# Replacing Side Chains in a Minibinder Against a MORN Repeat Protein

The target sequence comes from a MORN repeat-containing protein of Eubacteriales: MEILSSSEVISKGVEFIGEVCFSGEYGEQVYTKEDYEGGVPIEGILYEKYENGNLAYYAFYHEGIPQGQRVRFYPSGRVKSYCIMDAGTVDGYYTEWYENGNIKCTKYCKYGLTIQMKEYDIQGNIAAEKKELKDSEKSIFEKRKRLYG

The starting minibinder has 87 residues: GEEEFLRYYQEVVDGVEDLSLLISVADDVAEREELSPEQKANIMAVLLRQAAAKGLFKSRRRLRTFFEGFLRKIGKYSEEIVEDFMR

Structure prediction before any mutation:
Amino acid sequence: MEILSSSEVISKGVEFIGEVCFSGEYGEQVYTKEDYEGGVPIEGILYEKYENGNLAYYAFYHEGIPQGQRVRFYPSGRVKSYCIMDAGTVDGYYTEWYENGNIKCTKYCKYGLTIQMKEYDIQGNIAAEKKELKDSEKSIFEKRKRLYG
Amino acid sequence: GEEEFLRYYQEVVDGVEDLSLLISVADDVAEREELSPEQKANIMAVLLRQAAAKGLFKSRRRLRTFFEGFLRKIGKYSEEIVEDFMR
Repeated sequence: MEILSSSEVISKGVEFIGEVCFSGEYGEQVYTKEDYEGGVPIEGILYEKYENGNLAYYAFYHEGIPQGQRVRFYPSGRVKSYCIMDAGTVDGYYTEWYENGNIKCTKYCKYGLTIQMKEYDIQGNIAAEKKELKDSEKSIFEKRKRLYG
Repeated sequence: GEEEFLRYYQEVVDGVEDLSLLISVADDVAEREELSPEQKANIMAVLLRQAAAKGLFKSRRRLRTFFEGFLRKIGKYSEEIVEDFMR
């Protein structure tokens, strides 16, 4: 909801510039550097910039795992997407915009799956819609609900 | 077969919004006794490219790390396989 300014992100955050390291079986936890070199899990804001200096995204981390806002930007600085992460999982509403500021899609997510979605063309007409979990998604959804719910 | 499983997982990955869920998908692929390790690697390579196209990986390094982890899990890790995937 409350998107941070670029200056606030840069002043408070850690830039992802290739120095960070990944831990865990699939590299899911983010560290400032290798643990044996004194690295610690990322805490607070992690961000990246485009070549032009504008933010590409920022995300909040807790103990190296996404927790809180995850915001992406177009190279122009216009917001591209917004969601809230809870323990590495997208939780609740996800919004994405076209660069002109029109809504591109809205999603409602639980346990990292999109439950409901509306996608719009650039004129604002509904181009696609998802009203419920697909049958193919139900098994993994229930498994994750049991683990995290 | 392999093609049927790939289609199923691609439908699931279409709805994936985070790395945590993608890990659950990867673990589910790895557990399939119906699939050879080679088939599992082929399926995961496709799924990871799909996930990357969705923006789930912030860098090619994260993408590589994920695939390496998967390959180690199924006992198929080799630098050659990883380099071919990253090409």

All structures and binding outcomes described here are computed, not measured.

The site has three regions. Binder helix 1 and the start of helix 2 meet a target helix bearing Ser136, Ile140 and Arg144. The binder loop between them lies against target Val90, Lys107 and Gly112. Binder helices 2 and 4, with the loop before helix 4, cover the target aromatics Phe16, Phe22 and Tyr26. Each variant is built on, and compared with, the best design so far, called the template.

## Glu17→Arg

Variant Glu17→Arg is predicted to be affinity-lowering. In the binder loop, Glu17 forms a salt bridge with target Lys107 and hydrogen bonds to target Gly112 and Thr114. Arginine gives these up and sets a positive charge beside the lysine, which probably explains the decline.

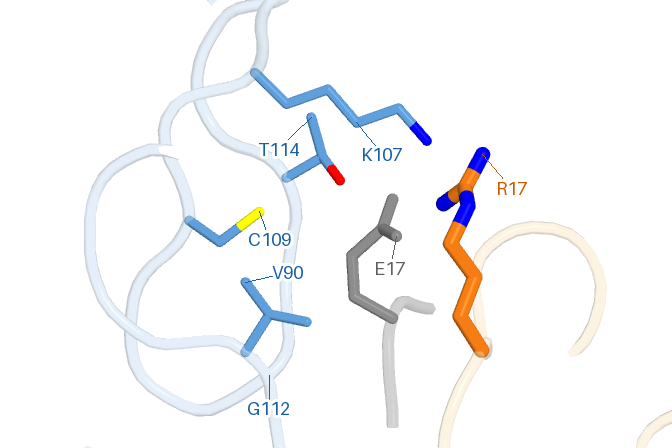
Glu17→Arg near target Val90, Lys107, Gly112 and Thr114, with the old side chain gray, the new one orange and target residues blue. The close-ups each come from a single predicted structure, whose polar contacts are dashed; the text counts only contacts that most of the models share.

## Asp18→Asn/Lys58→Leu

Introducing Asp18→Asn/Lys58→Leu decreases predicted affinity. In the template's loops, Asp18 hydrogen bonds to the backbone of target Val90, and Lys58 rests against target Tyr57. The variant cannot be placed reliably on the target, so its contacts offer no explanation, and the starting design remains the template.

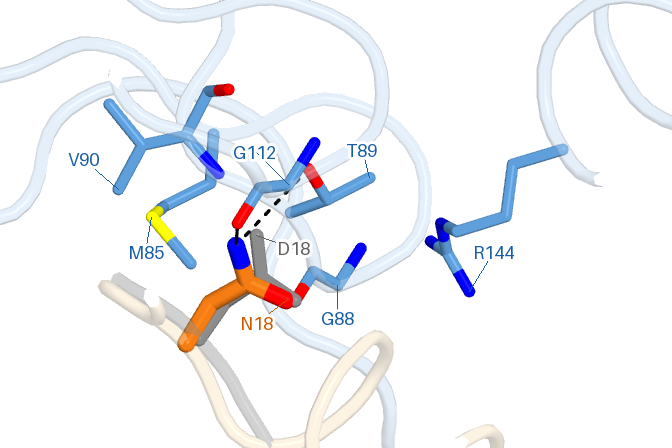
Asp18→Asn with target Met85, Thr89 and Val90.

## Arg62→Gln/Thr65→Val

The expectation is that Arg62→Gln/Thr65→Val strengthens binding. On binder helix 4, Gln62 keeps arginine's contact with target Phe22 and its hydrogen bond to the target backbone at Gly27, though not at Glu28. Val65 settles against target Gly27, which threonine only grazed. Closer nonpolar packing may help, but neither replacement is tested alone. Both enter the template.

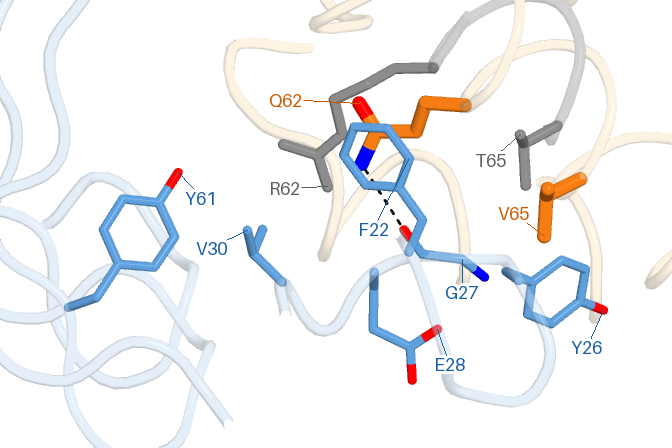
Arg62→Gln/Thr65→Val with target Phe22, Tyr26, Gly27 and Glu28.

## Gln10→Glu

Following Gln10→Glu, the target is predicted to be bound better than by the template. Neither residue at this helix 1 position makes lasting contact with the target, and binder Glu17 loses its hydrogen bonds to target Gly112 and Thr114. The contacts do not explain the gain. Glu10 is carried forward.

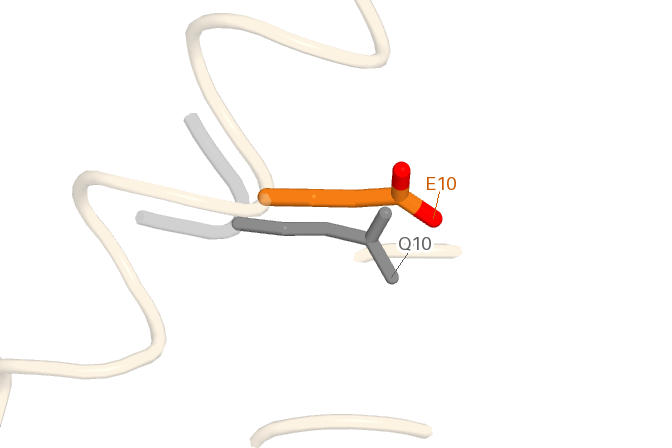
Gln10→Glu, with no target residue near enough to draw.

## Ser20→Asp

Variant Ser20→Asp is modelled as affinity-preserving. At the start of binder helix 2, aspartate adds a salt bridge to target Arg144 and a hydrogen bond to target Tyr148, but loses serine's bond to the backbone of target Ala87. The cost of desolvating a carboxylate may offset the new contacts. The template keeps serine.

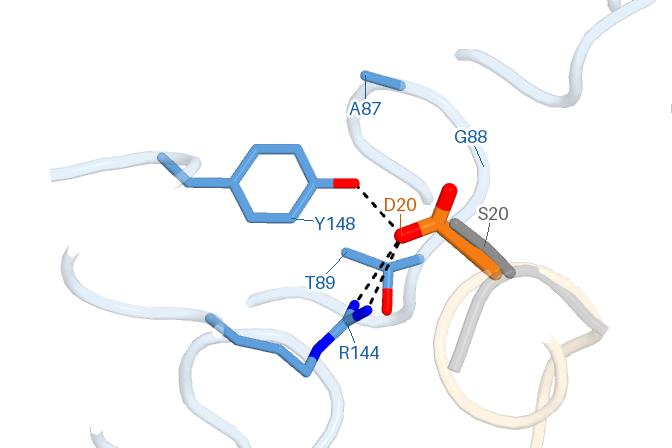
Ser20→Asp with target Ala87, Arg144 and Tyr148.

## Val12→Asn/Phe66→Tyr

Introducing Val12→Asn/Phe66→Tyr sharply decreases predicted affinity. On helix 1, Asn12 trades packing against target Ser136 for a hydrogen bond to its backbone. On helix 4, Tyr66 still meets target Tyr26, but binder Asp27 no longer lies against that ring. Both replacements add polarity at packing positions, and either could be responsible.

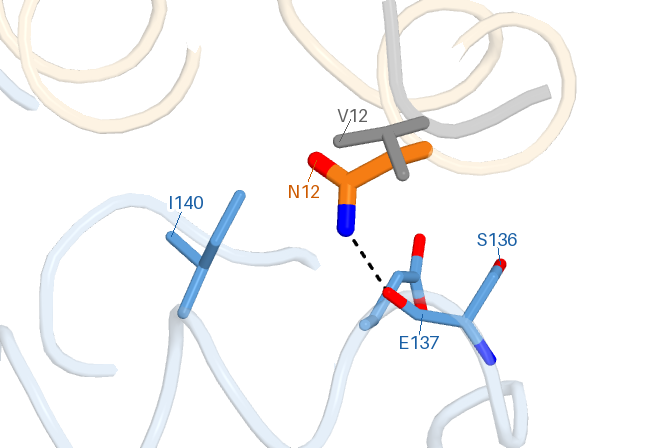
Val12→Asn with target Ser136, Glu137 and Ile140.

## Leu21→Ser/Phe66→Gln

Leu21→Ser/Phe66→Gln is expected to weaken binding greatly. Leu21, on helix 2, lies against target Gly112, Leu113 and Arg144; serine makes hydrogen bonds but retains packing only with the glycine. Gln66 still reaches target Tyr26, without an aromatic ring to offer. Lost hydrophobic surface at either position is a plausible cause.

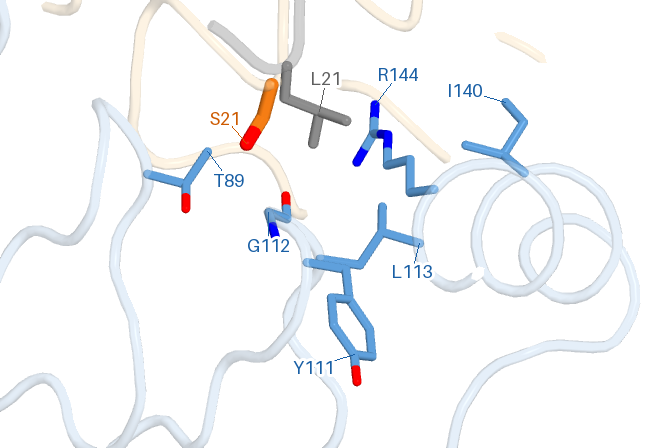
Leu21→Ser with target Gly112, Leu113 and Arg144.

## Gly15→Ser/Ser59→Asp

Following Gly15→Ser/Ser59→Asp, computed binding is better than the template's. On helix 1, Ser15 hydrogen bonds to target Glu137, which glycine scarcely reached. In the loop before helix 4, Asp59 lies against target Phe16 and Phe22, where serine only brushed the latter. Either larger residue may be filling unused space, and both join the template.

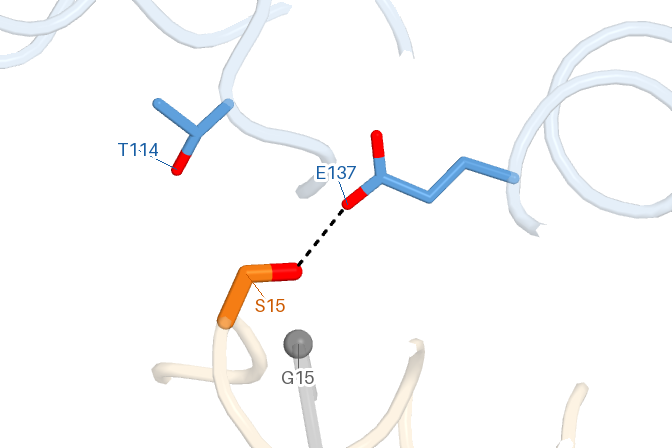
Gly15→Ser with target Thr114 and Glu137.

## Asp27→Trp/Glu31→Gln

Variant Asp27→Trp/Glu31→Gln is predicted to be strongly affinity-lowering. On helix 2, Asp27 hydrogen bonds to target Tyr26, and Glu31 pairs with target Lys143. Neither new residue holds a contact with the target. These losses apparently outweigh any relief from removing a negative charge near target Glu25.

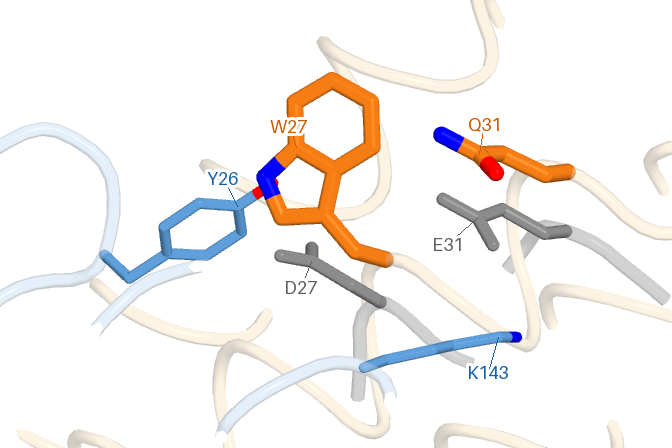
Asp27→Trp/Glu31→Gln with target Tyr26 and Lys143.

## Glu11→Asp

Introducing Glu11→Asp leaves predicted affinity essentially unchanged. The shorter acid on helix 1 keeps the hydrogen bond to target Ser136 and adds a salt bridge to target Lys134, while binder Val12 loses contact with target Glu137. Gain and loss may cancel, and Glu11 stays.

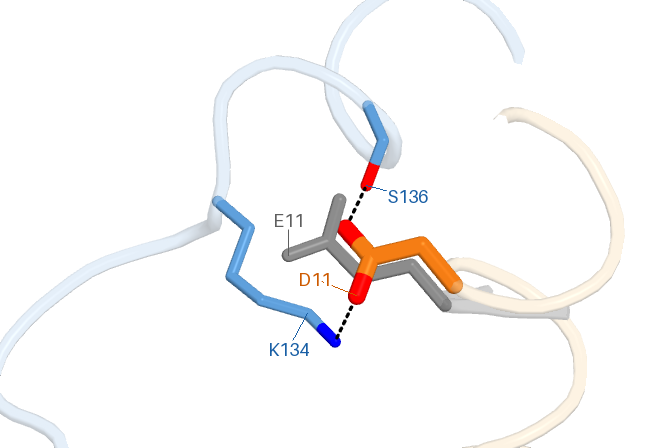
Glu11→Asp with target Lys134 and Ser136.

## Ser20→Gly/Leu21→Met/Ala53→Glu/Lys58→Leu

The prediction is that Ser20→Gly/Leu21→Met/Ala53→Glu/Lys58→Leu strengthens binding. Gly20 forms a main-chain hydrogen bond with target Gly88, and Met21 extends leucine's packing to target Tyr111. Glu53, on helix 3, has no lasting target contact. Leu58 remains against target Phe16, Phe22 and Tyr57, although lysine's hydrogen bond to target Tyr61 disappears.

All four replacements enter the template, and none can be credited individually. Lys58→Leu also appeared in an unfavorable pair earlier, which shows how little a combined result says about one member.

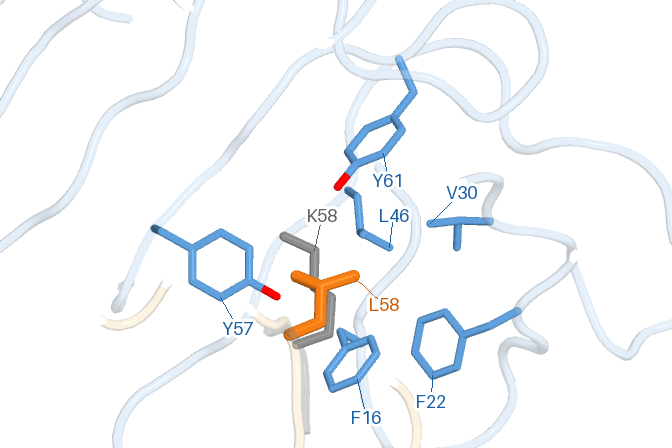
Lys58→Leu with target Phe16, Phe22, Tyr57 and Tyr61.

## Glu11→Asp

Following Glu11→Asp, the target is predicted to be bound about as well as by the new template. Here binder Glu11 already pairs with target Lys134 and hydrogen bonds to target Ser136. Aspartate does the same, suggesting that either acid serves. The template is unchanged.

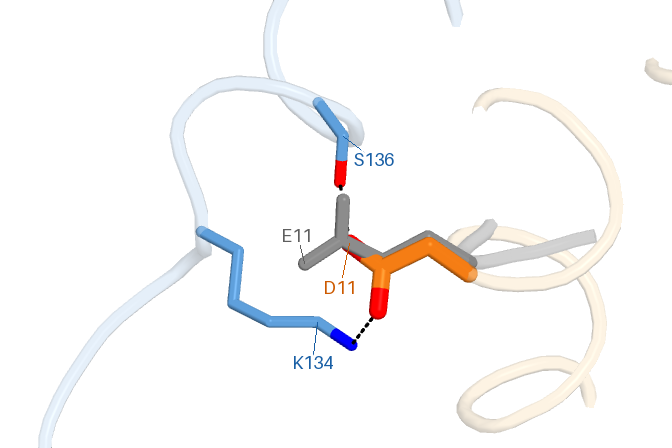
Glu11→Asp beside target Lys134 and Ser136.

## Leu19→Lys/Gln62→Val

Variant Leu19→Lys/Gln62→Val is modelled as affinity-lowering. Leu19, on helix 2, rests against target Glu28; lysine, despite its complementary charge, finds no stable partner. Val62 touches target Phe16 and Phe22 but cannot supply glutamine's hydrogen bond to target Gly27. Either loss could matter.

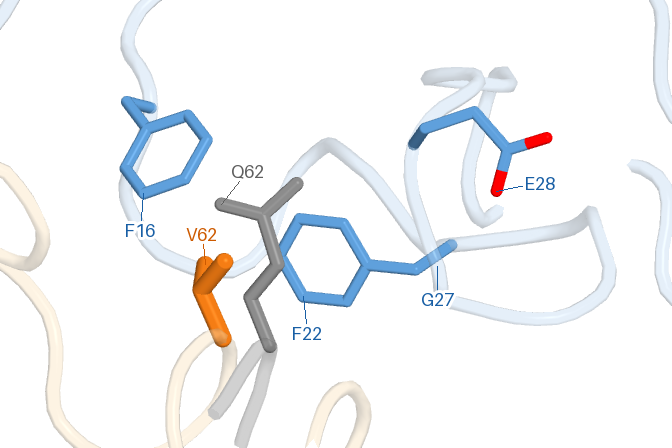
Gln62→Val with target Phe16, Phe22 and Gly27.

## Asp59→Leu/Arg61→Trp

Introducing Asp59→Leu/Arg61→Trp decreases computed affinity. Leu59 meets the same target rings as aspartate, Phe16 and Phe22. On helix 4, Trp61 stays against target Phe22 but lacks arginine's hydrogen bond to the backbone of target Val20. That loss may contribute, along with reduced packing by binder Glu17, Asp18 and Leu19.

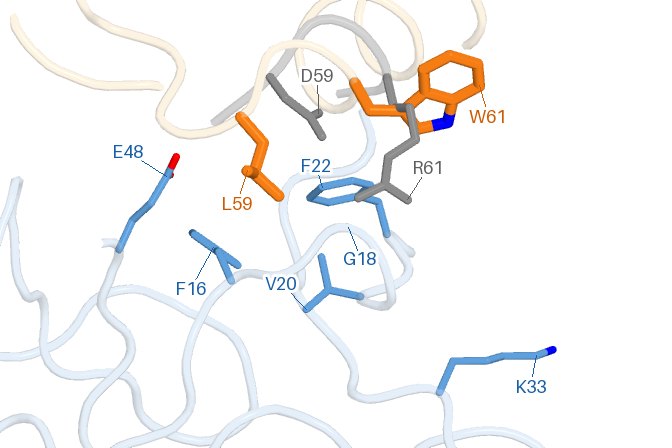
Asp59→Leu/Arg61→Trp with target Phe16, Val20 and Phe22.

## Asp18→Phe/Phe70→Val

Asp18→Phe/Phe70→Val is expected to weaken binding substantially. Phe18 reaches target Cys83 but forfeits aspartate's hydrogen bond to target Val90, and neighboring binder Glu17 loses packing. On helix 4, Val70 still touches target Tyr26 with a smaller side chain. A disturbed loop, thinner coverage of the tyrosine, or both may be responsible.

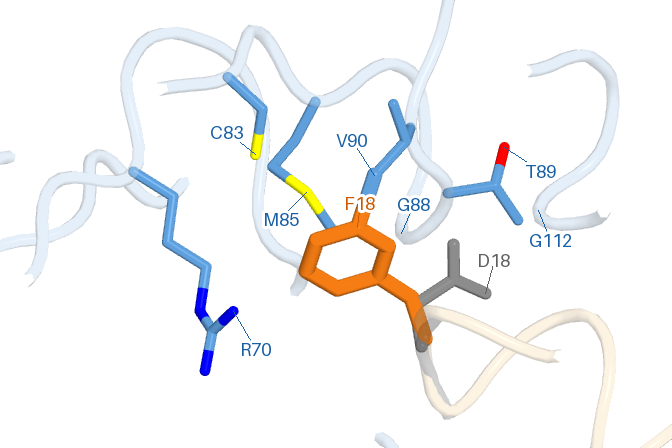
Asp18→Phe with target Cys83, Met85, Thr89 and Val90.

## Ser15→Phe/Gly20→Asp

Following Ser15→Phe/Gly20→Asp, predicted binding is worse than the template's. Phe15 gains packing but lacks the hydroxyl that bonds to target Lys130 and Glu137. Asp20 pairs with target Arg144 but loses glycine's main-chain bonds to that residue and target Gly88. The new contacts seem not to repay the lost hydrogen bonds.

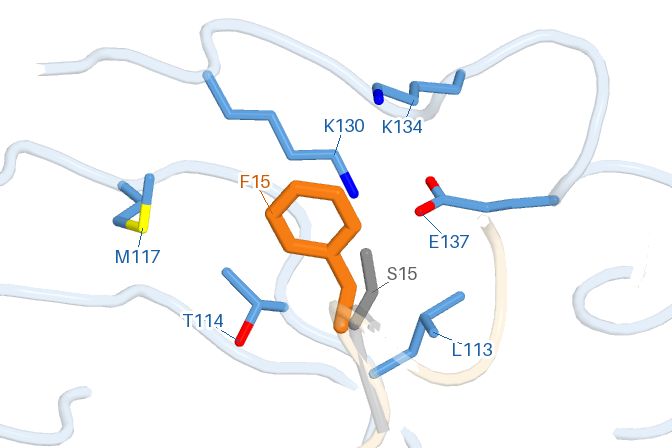
Ser15→Phe with target Thr114, Met117, Lys130 and Glu137.

## Tyr8→Trp/Arg61→Ser

Variant Tyr8→Trp/Arg61→Ser is computed to be affinity-lowering. On helix 1, Trp8 reaches target Ile140 but loses tyrosine's hydrogen bond to the backbone of target Ser136. Ser61, like Trp61 before it, loses the bond to target Val20. The recurrence suggests a role for binder Arg61, although neither variant isolates it.

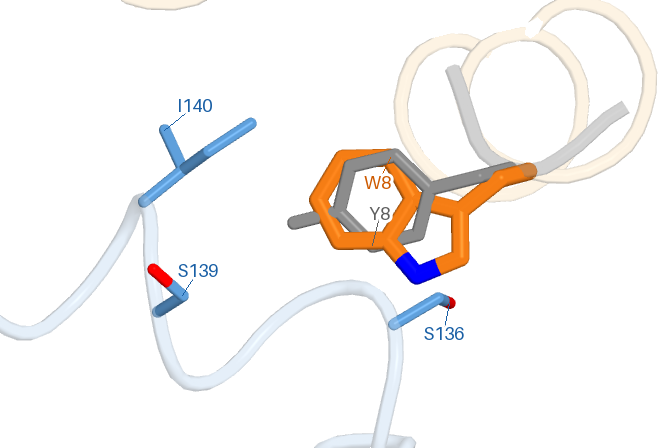
Tyr8→Trp with target Ser136, Ser139 and Ile140.

## Asp18→Ser/Ile23→Val/Ala26→Trp/Gln62→Ala

Introducing Asp18→Ser/Ile23→Val/Ala26→Trp/Gln62→Ala greatly decreases predicted affinity. Ser18 bonds to the target backbone at Gly88 instead of Val90, and Ala62 loses the bond to target Gly27. On helix 2, Val23 no longer reaches target Glu28, while Trp26, like alanine, meets only target Tyr26. Several losses probably accumulate.

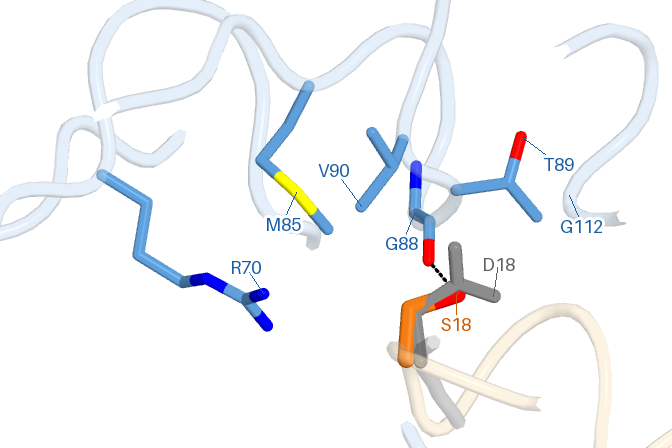
Asp18→Ser with target Gly88, Thr89 and Val90.

## Val16→Glu/Asp59→Ile

The expectation is that Val16→Glu/Asp59→Ile weakens binding severely. Loop residue Val16 only skims target Gly112 and Leu113, whereas glutamate pairs with target Arg144. Ile59 adds contact with target Leu46. However, binder Tyr8, Tyr9 and Val12 all lose contacts with the target helix, suggesting that the local gains come with a displacement of helix 1.

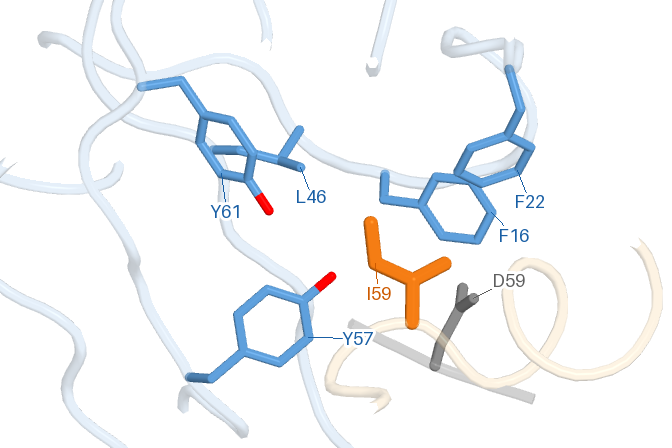
Asp59→Ile with target Phe16, Phe22 and Leu46, the old binder superimposed on the new pose.

## The resulting design

The best design is the template established by Ser20→Gly/Leu21→Met/Ala53→Glu/Lys58→Leu, which also carries Arg62→Gln/Thr65→Val, Gln10→Glu and Gly15→Ser/Ser59→Asp. It is predicted to bind far better than the starting design, and its interface is modelled with confidence.

Its sequence is: GEEEFLRYYEEVVDSVEDLGMLISVADDVAEREELSPEQKANIMAVLLRQAAEKGLFLDRRQLRVFFEGFLRKIGKYSEEIVEDFMR

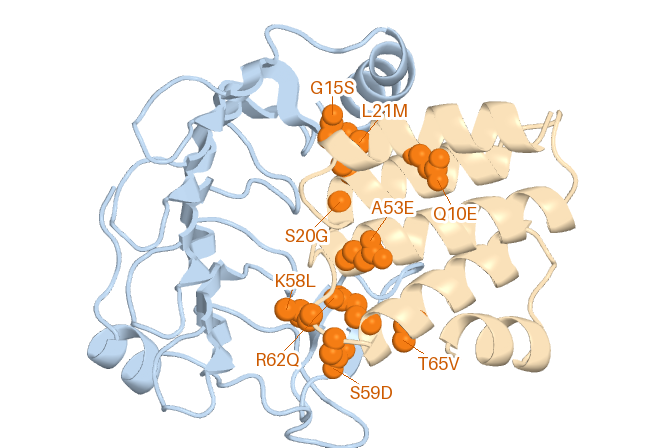
The final complex, with the target pale blue, the binder pale orange and side chains that differ from the start as orange spheres.

## What the target wants from a binder

At the center of the site, the predictions favor acidic binder residues: Glu17 facing target Lys107, and Asp18 bonded to the backbone of target Val90. Of the two, only position 17 is tested alone. Around them, the favored binder has small residues, Ser15 and Gly20, that bond to the target backbone, and a sizable nonpolar side chain at position 21.

Along the target helix, the predictions favor binder Tyr8, a nonpolar Val12 and either acid at position 11, with Glu31 opposite target Lys143. Over the aromatic region, they favor nonpolar packing by binder Ile23, Leu58, Val65, Phe66 and Phe70, interspersed with polar Asp27, Asp59, Arg61 and Gln62. Most of these preferences are inferred from combined replacements.

The predictions argue against a positive charge at binder position 17, against polar replacements at its packing positions 12, 21 and 66, and against exchanging hydrogen-bonding side chains for bulky aromatics. An added salt bridge or packing contact does not reliably improve predicted binding when existing contacts are given up for it.